User: The target is a RING-type domain-containing protein from Paramecium.

Target sequence: MIQIVEERSEGQQSQQFGIDEAISRRWDEVANQLRQEIQQLERQMWQNNVDRMFQKGNGVPKKYLQKLKQMKMGKSNRQCSICCNQFEKDELIIQLPCKHIYHKFCVESWLQNSTKCPNCRADVLEELRGLEK

Starting nanobody, numbered sequentially along the chain: QVQLQESGGGLVQAGGSLRLSCAASGNTRNVLIMGWYRQAPGKEREFVAGIIGNFLTNYADSVKGRFTISRDNAKNTVYLQMNSLKPEDTAVYYCAVTLVNRRTGRLTPLYWGQGTQVTVSS

Backbone model:
Amino acid sequence: MIQIVEERSEGQQSQQFGIDEAISRRWDEVANQLRQEIQQLERQMWQNNVDRMFQKGNGVPKKYLQKLKQMKMGKSNRQCSICCNQFEKDELIIQLPCKHIYHKFCVESWLQNSTKCPNCRADVLEELRGLEK
Amino acid sequence: QVQLQESGGGLVQAGGSLRLSCAASGNTRNVLIMGWYRQAPGKEREFVAGIIGNFLTNYADSVKGRFTISRDNAKNTVYLQMNSLKPEDTAVYYCAVTLVNRRTGRLTPLYWGQGTQVTVSS
Repeated sequence: MIQIVEERSEGQQSQQFGIDEAISRRWDEVANQLRQEIQQLERQMWQNNVDRMFQKGNGVPKKYLQKLKQMKMGKSNRQCSICCNQFEKDELIIQLPCKHIYHKFCVESWLQNSTKCPNCRADVLEELRGLEK
Repeated sequence: QVQLQESGGGLVQAGGSLRLSCAASGNTRNVLIMGWYRQAPGKEREFVAGIIGNFLTNYADSVKGRFTISRDNAKNTVYLQMNSLKPEDTAVYYCAVTLVNRRTGRLTPLYWGQGTQVTVSS
């Protein structure tokens, strides 16, 4: 599990020397760059984990997966039928063209290995191709 | 954190069957995908089977048609039913899971169990 300190307070200033402020700015720049690199590594590790658990399947190609709109869940008593957990406020979700909703990472993993909606079996790839252009 | 406990391994004659179980405990809400890998002596660990949710499964070509993966989400347990076993299936079988934080998208590396030995004699 990787955990980093997200940031230093940017409102803190020393009026004694510009060196203190320059040093603080350098630390903030380093922290921001490390945060971005960790985010990229985390995405790569997720994809590697999925690939190791599954052989490449006949799912929705990556370029069409990127067309799915993600949003944050509001207040809800509904559940994701892929993981069977209730949605919580502010979780990342995706609504498929057929209007069924899922946690973002649940449905993205599903669609790498199937072209069908888990609930209604609508062909998500064909619907996304229909939106092309 | 998630803890994985495999069971069900053992010695079996060729053509026989075994059922492996892997129970997950701890923070299981973040378990996204569960699966099985195996490692024979002197070989690299290889994918066997994986499952997303209760339904979407995938299998290595070498076990397709003989092995079945299933999952009981209420018990946070994944099963591997192994039929028509061959000596080539002899290996340590490892349960593996992928975790994700659903608010931030943060991932963990694959989390492994300790493994369970399966030995298929001719």

All structures and binding effects here are computed rather than measured.

Evaluate the effect of G53Y+L56Q on the nanobody's affinity for the target.

Expert: No discernible effect is predicted. In CDR2, Y53 reaches target C83 and C106, where glycine only grazed I82. Q56 gives up leucine's packing on target W110, instead hydrogen bonding to N113 and the M53 backbone. Gains and losses may cancel, and the starting design remains the incumbent.

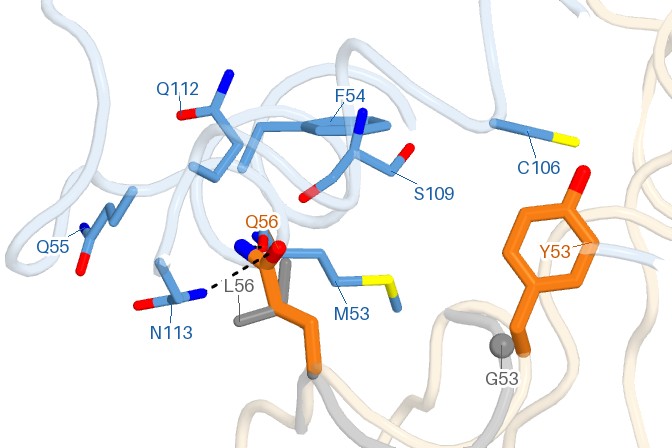
L56Q and G53Y near target M53, C106 and N113, with the old binder laid onto the new pose, old side chains gray, new ones orange and target residues blue. Each close-up shows one of several predicted models, with close polar atoms joined by dashes; the description keeps to bonds found in a majority of the models.

User: Would L32F+R102Y make a stronger or a weaker candidate?

Expert: Stronger, the predictions suggest. In CDR1, F32 keeps leucine's contact with target C106 and adds F105. In CDR3, Y102 retains arginine's packing on target E91 and H103 and its backbone hydrogen bond with L92, while also reaching C106. The rings plausibly cover this partly nonpolar patch better, though neither can be credited alone. Both enter the incumbent.

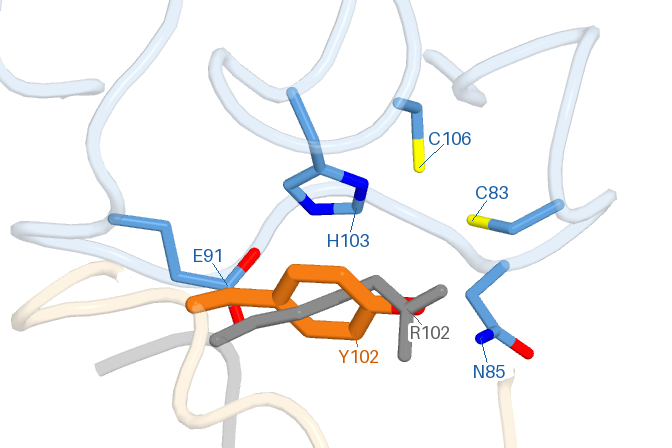
R102Y beside target E91, H103 and C106.

User: Does F55L+L56V+R103V hold on to the target more tightly?

Expert: Seemingly not; its modelled grip loosens. CDR3's R103 forms a salt bridge with target E88 and a hydrogen bond to the K89 backbone, and valine can make neither. In CDR2, L55 loses target S109, while V56 trades M53, F54, Q112 and N113 for W110. Any of these losses could contribute, and the incumbent stays.

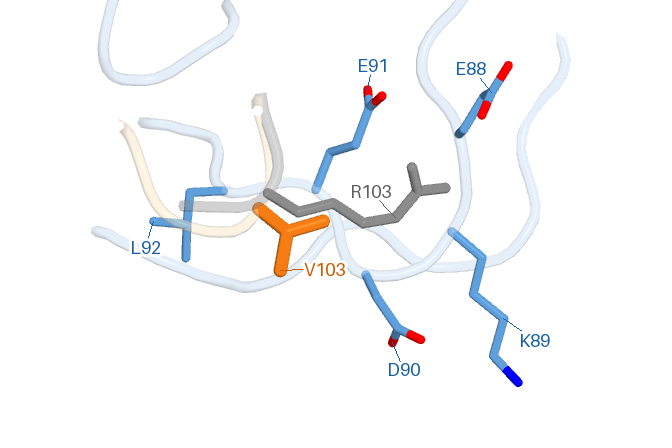
R103V beside the target stretch from E88 to L92.

User: What happens to binding with F32L+R103S?

Expert: It is predicted to go down. Binder L32 still touches target F105 and C106, but S103 only skims D90, E91 and L92, without arginine's salt bridge or hydrogen bond. Both designs replacing R103 fall behind, suggesting that a long, positive side chain suits this acidic stretch, although neither isolates it.

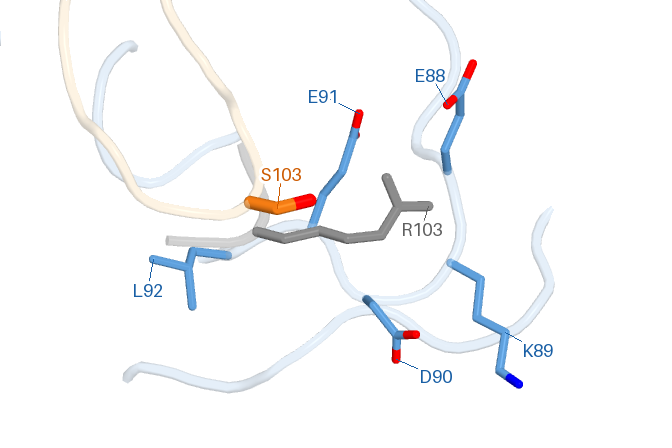
R103S with target E88, K89, D90 and E91.

User: With G105S+T108V+P109D, is binding tightened or loosened?

Expert: Tightened, by the look of the model. In CDR3, glycine merely brushed target L92, whereas S105 rests against K104 and hydrogen bonds to the backbone of target F105. Binder positions 108 and 109 make no lasting contact before or after, but could alter the loop's shape. Binder T98 also gains a hydrogen bond to target W46. Serine is a plausible contributor, and all three substitutions carry forward.

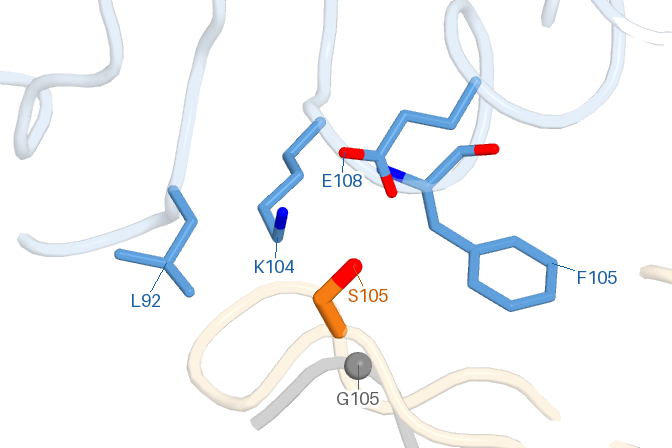
G105S near target L92, K104 and F105.

User: Tag Y102D as better, worse or a tie.

Expert: Worse, as predicted binding goes. Aspartate touches target F105 but loses tyrosine's packing on E91, H103 and C106, along with the L92 backbone bond. The pose shifts, and binder R29 lets go of target N85. A short, negative side chain probably cannot cover this site and may be repelled by E91. The incumbent keeps Y102.

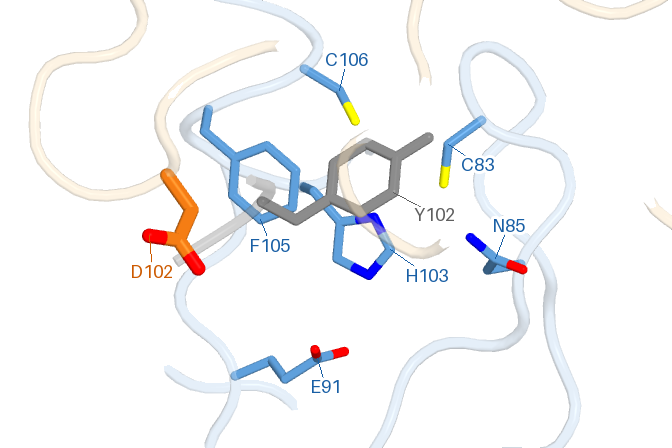
Y102D among target E91, H103, F105 and C106.

User: Evaluate the effect of V100Q+S105G+L107N on affinity.

Expert: Predicted affinity decreases sharply. In CDR3, Q100 still meets target F105, but G105 forfeits serine's hydrogen bond. L107 lies against target V50 and F105, whereas polar N107 hardly reaches Q47. Losing both that bond and the hydrophobic cover could explain the drop, though their shares are unknown.

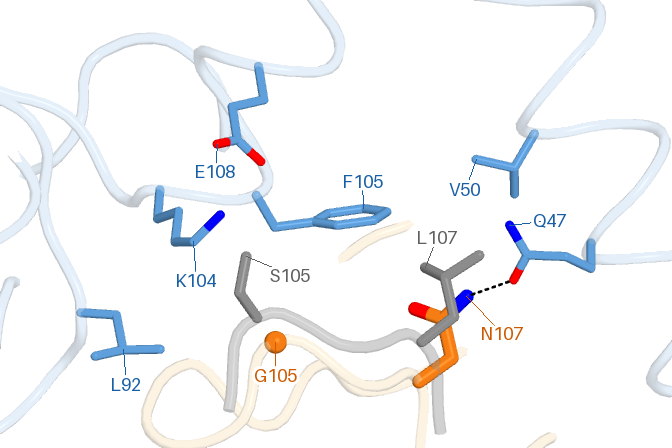
L107N and S105G near target Q47, V50, K104 and F105.

User: Is G35A+F55R+S105T a stronger or a weaker candidate?

Expert: Neither; it seems equivalent in the model. Binder A35 packs against target W46, which glycine scarcely touched. R55 leaves phenylalanine's site on target I82, S109 and W110. T105 contacts target L92, K104 and F105 but lacks serine's hydrogen bond. With the pose also shifting, these effects may offset one another, and the incumbent stands.

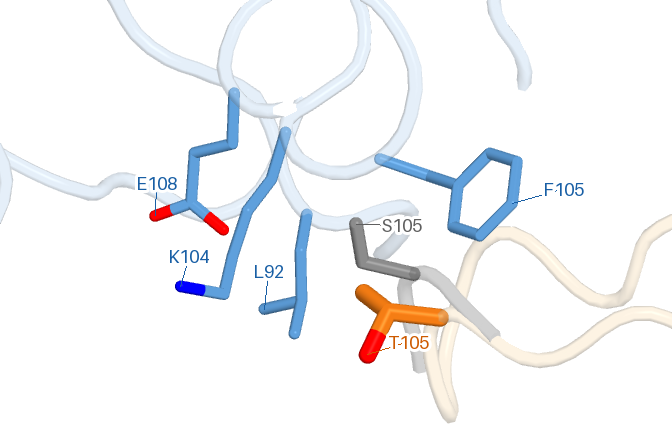
S105T beside target L92, K104 and F105.

User: Does G50P+L56T+L110R grip the target more tightly?

Expert: Seemingly not; its computed grip stays similar. In CDR2, P50 gains packing on target M53, while T56 loses leucine's contacts with F54 and N113. In CDR3, R110 keeps target W46 but not E42, despite their opposite charges. The pose moves without a net benefit, so nothing carries forward.

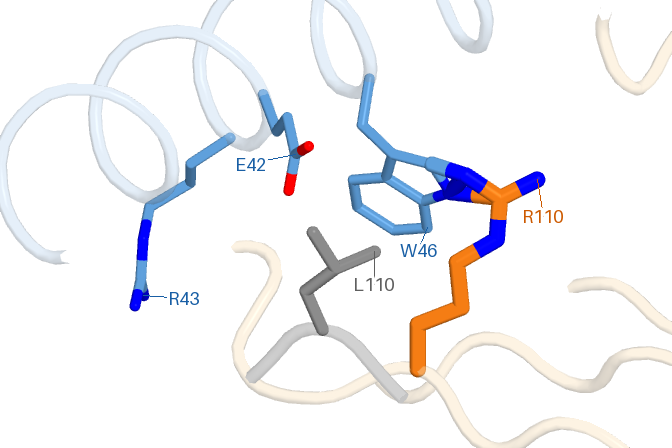
L110R near target E42, R43 and W46.

User: What happens to binding with S105R?

Expert: It likely falls steeply, and the model cannot place the nanobody reliably. Serine sits against target K104 and bonds to the backbone of target F105. Arginine may be too large there, and would bring a positive charge beside the lysine, but without a dependable pose that remains inference.

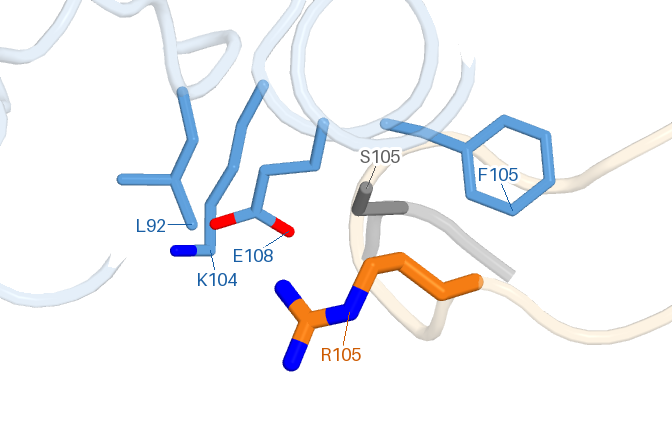
S105R with target L92, K104, F105 and E108.

User: With F55I, is binding tightened or loosened?

Expert: Tightened, according to the prediction. Binder F55 lies on target I82, S109 and W110, yet I55 has no consistent target contact, so local packing does not explain the gain. The pose shifts, letting binder V31 form a backbone hydrogen bond to target N85 and binder F32 reach V50 and C83. The benefit may come from this reseating, and I55 joins the incumbent.

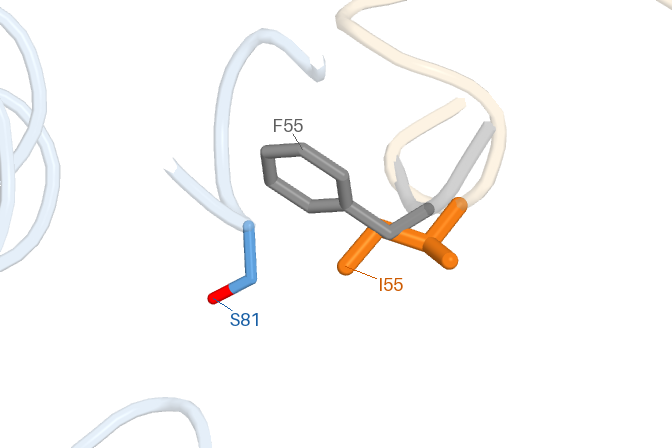
F55I near target S81, with the old binder laid onto the new pose.

User: How would you tag I51M+N58Y+S105Q: better, worse or tie?

Expert: Worse, by a large predicted margin. In CDR2, M51 loses a faint contact with target M53, and Y58 keeps M53 but drops asparagine's hydrogen bond to the R52 backbone. Binder Y37 also loses its bond to R52. Q105 preserves serine's hydrogen bond, so that bond alone is not enough. The weakened hold on target R52 or glutamine's extra bulk may be responsible.

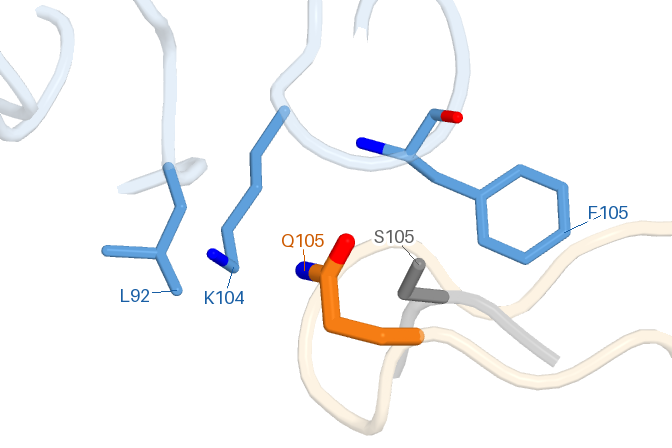
S105Q beside target L92, K104 and F105.

User: Evaluate the effect of V31Y+N54S+L110Q on affinity.

Expert: No discernible change is expected. Binder Y31 loses valine's backbone bond to target N85, while S54, like asparagine, only brushes C84. Q110 stays on target W46 and exchanges packing on M45 for a hydrogen bond to N49. The trade appears even, leaving the incumbent in place.

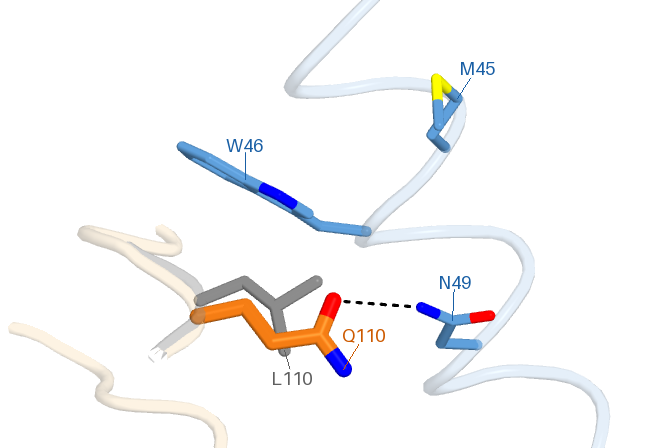
L110Q with target M45, W46 and N49.

User: Would S105F be a stronger or a weaker candidate?

Expert: Much weaker, the model suggests. The new ring packs against target L92, K104 and F105, but serine's hydrogen bond disappears and the pose shifts. Binder Y37 and F47 lose target R52, and binder F32 loses V50. Since uncharged phenylalanine fares badly too, size seems to matter here, perhaps because bulk displaces the rest of the interface.

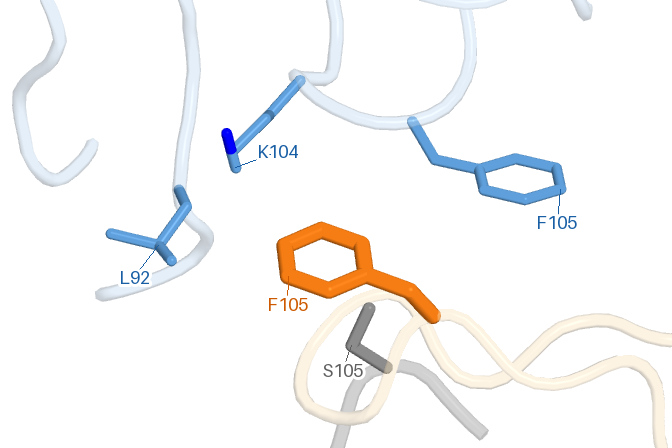
S105F near target L92, K104 and F105, with the old binder laid onto the new pose.

User: Does R29P+I33K+S105R hold on more tightly?

Expert: Seemingly not; its predicted grip loosens greatly, and no trustworthy pose emerges. In CDR1, proline cannot reproduce R29's salt bridge with target E88, and lysine puts a charge where I33 meets nonpolar V50 and M53. However, S105R alone already gives a steep predicted drop, so this says little about the other substitutions.

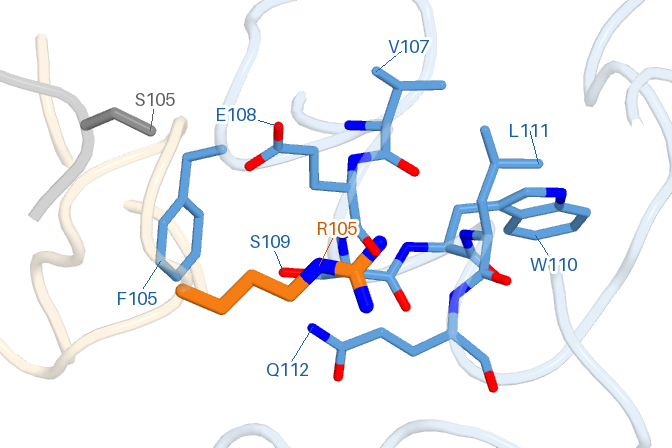
S105R near target F105, E108 and S109, with the variant laid onto the earlier design's pose.

User: What happens to binding with T98D+T104V?

Expert: It is expected to go far down. In CDR3, T98 only grazes target N49, whereas D98 forms a salt bridge with R43 and a hydrogen bond to W46. V104, like threonine, hardly touches target L92. Those local contacts do not explain the drop. Elsewhere, binder Y37 and F47 lose target R52 and binder F32 loses V50, which may outweigh the new bonds. The incumbent stays.

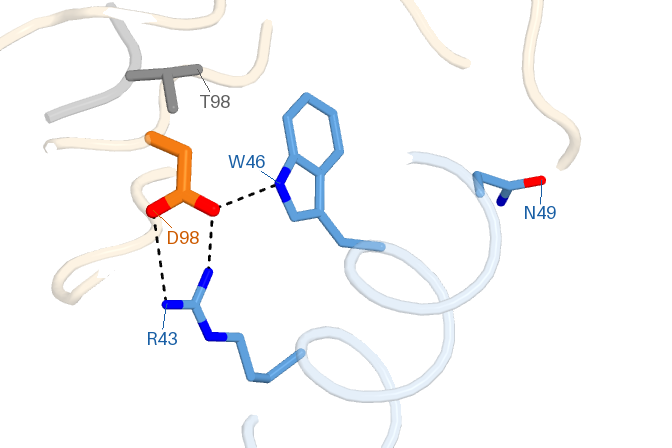
T98D beside target R43, W46 and N49.

User: Which design comes out best, and what does this target want from a binder?

Expert: The best carries L32F+F55I+R102Y+G105S+T108V+P109D. It is predicted to bind far better than the starting nanobody, with a confidently modelled interface.

Final sequence: QVQLQESGGGLVQAGGSLRLSCAASGNTRNVFIMGWYRQAPGKEREFVAGIIGNILTNYADSVKGRFTISRDNAKNTVYLQMNSLKPEDTAVYYCAVTLVNYRTSRLVDLYWGQGTQVTVSS

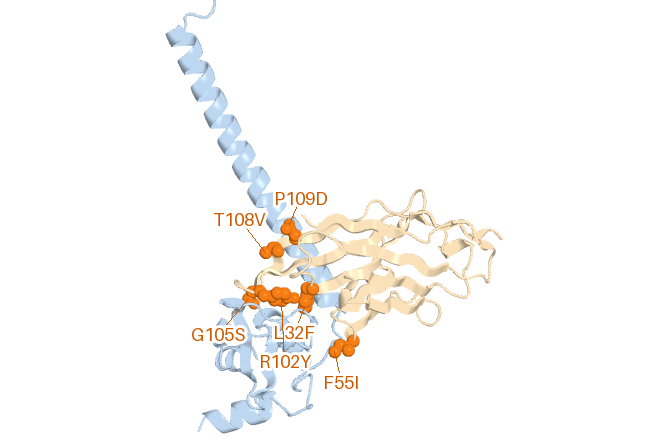
The whole final complex, with the target pale blue, the binder pale orange and side chains that differ from the start as orange spheres.

The predictions favor hydrophobic cover for the target patch around V50, M53, F105 and C106, supplied by binder F32, I33, V100 and L107. They favor an aromatic at binder position 102, lying on target E91, H103 and C106 while its backbone pairs with L92. Arginines at binder 29 and 103 appear to suit the acidic stretch from E88 to E91.

Binder position 105 seems to need a small side chain, preferably a serine that bonds to the target backbone. At 55, isoleucine is favored over phenylalanine, apparently through the overall pose. Binder Y37, F47 and N58 hold target R52, and several large predicted drops coincide with losing part of that hold. Positions 56 and 110 look more tolerant, though they only vary alongside other substitutions.

The predictions argue against arginine or phenylalanine at binder 105 and aspartate at 102. Less certainly, they discourage glutamine at 105, short neutral residues at 103, a polar residue at 107 and the T98D+T104V pair. New local contacts seem to help little when the rest of the interface slips.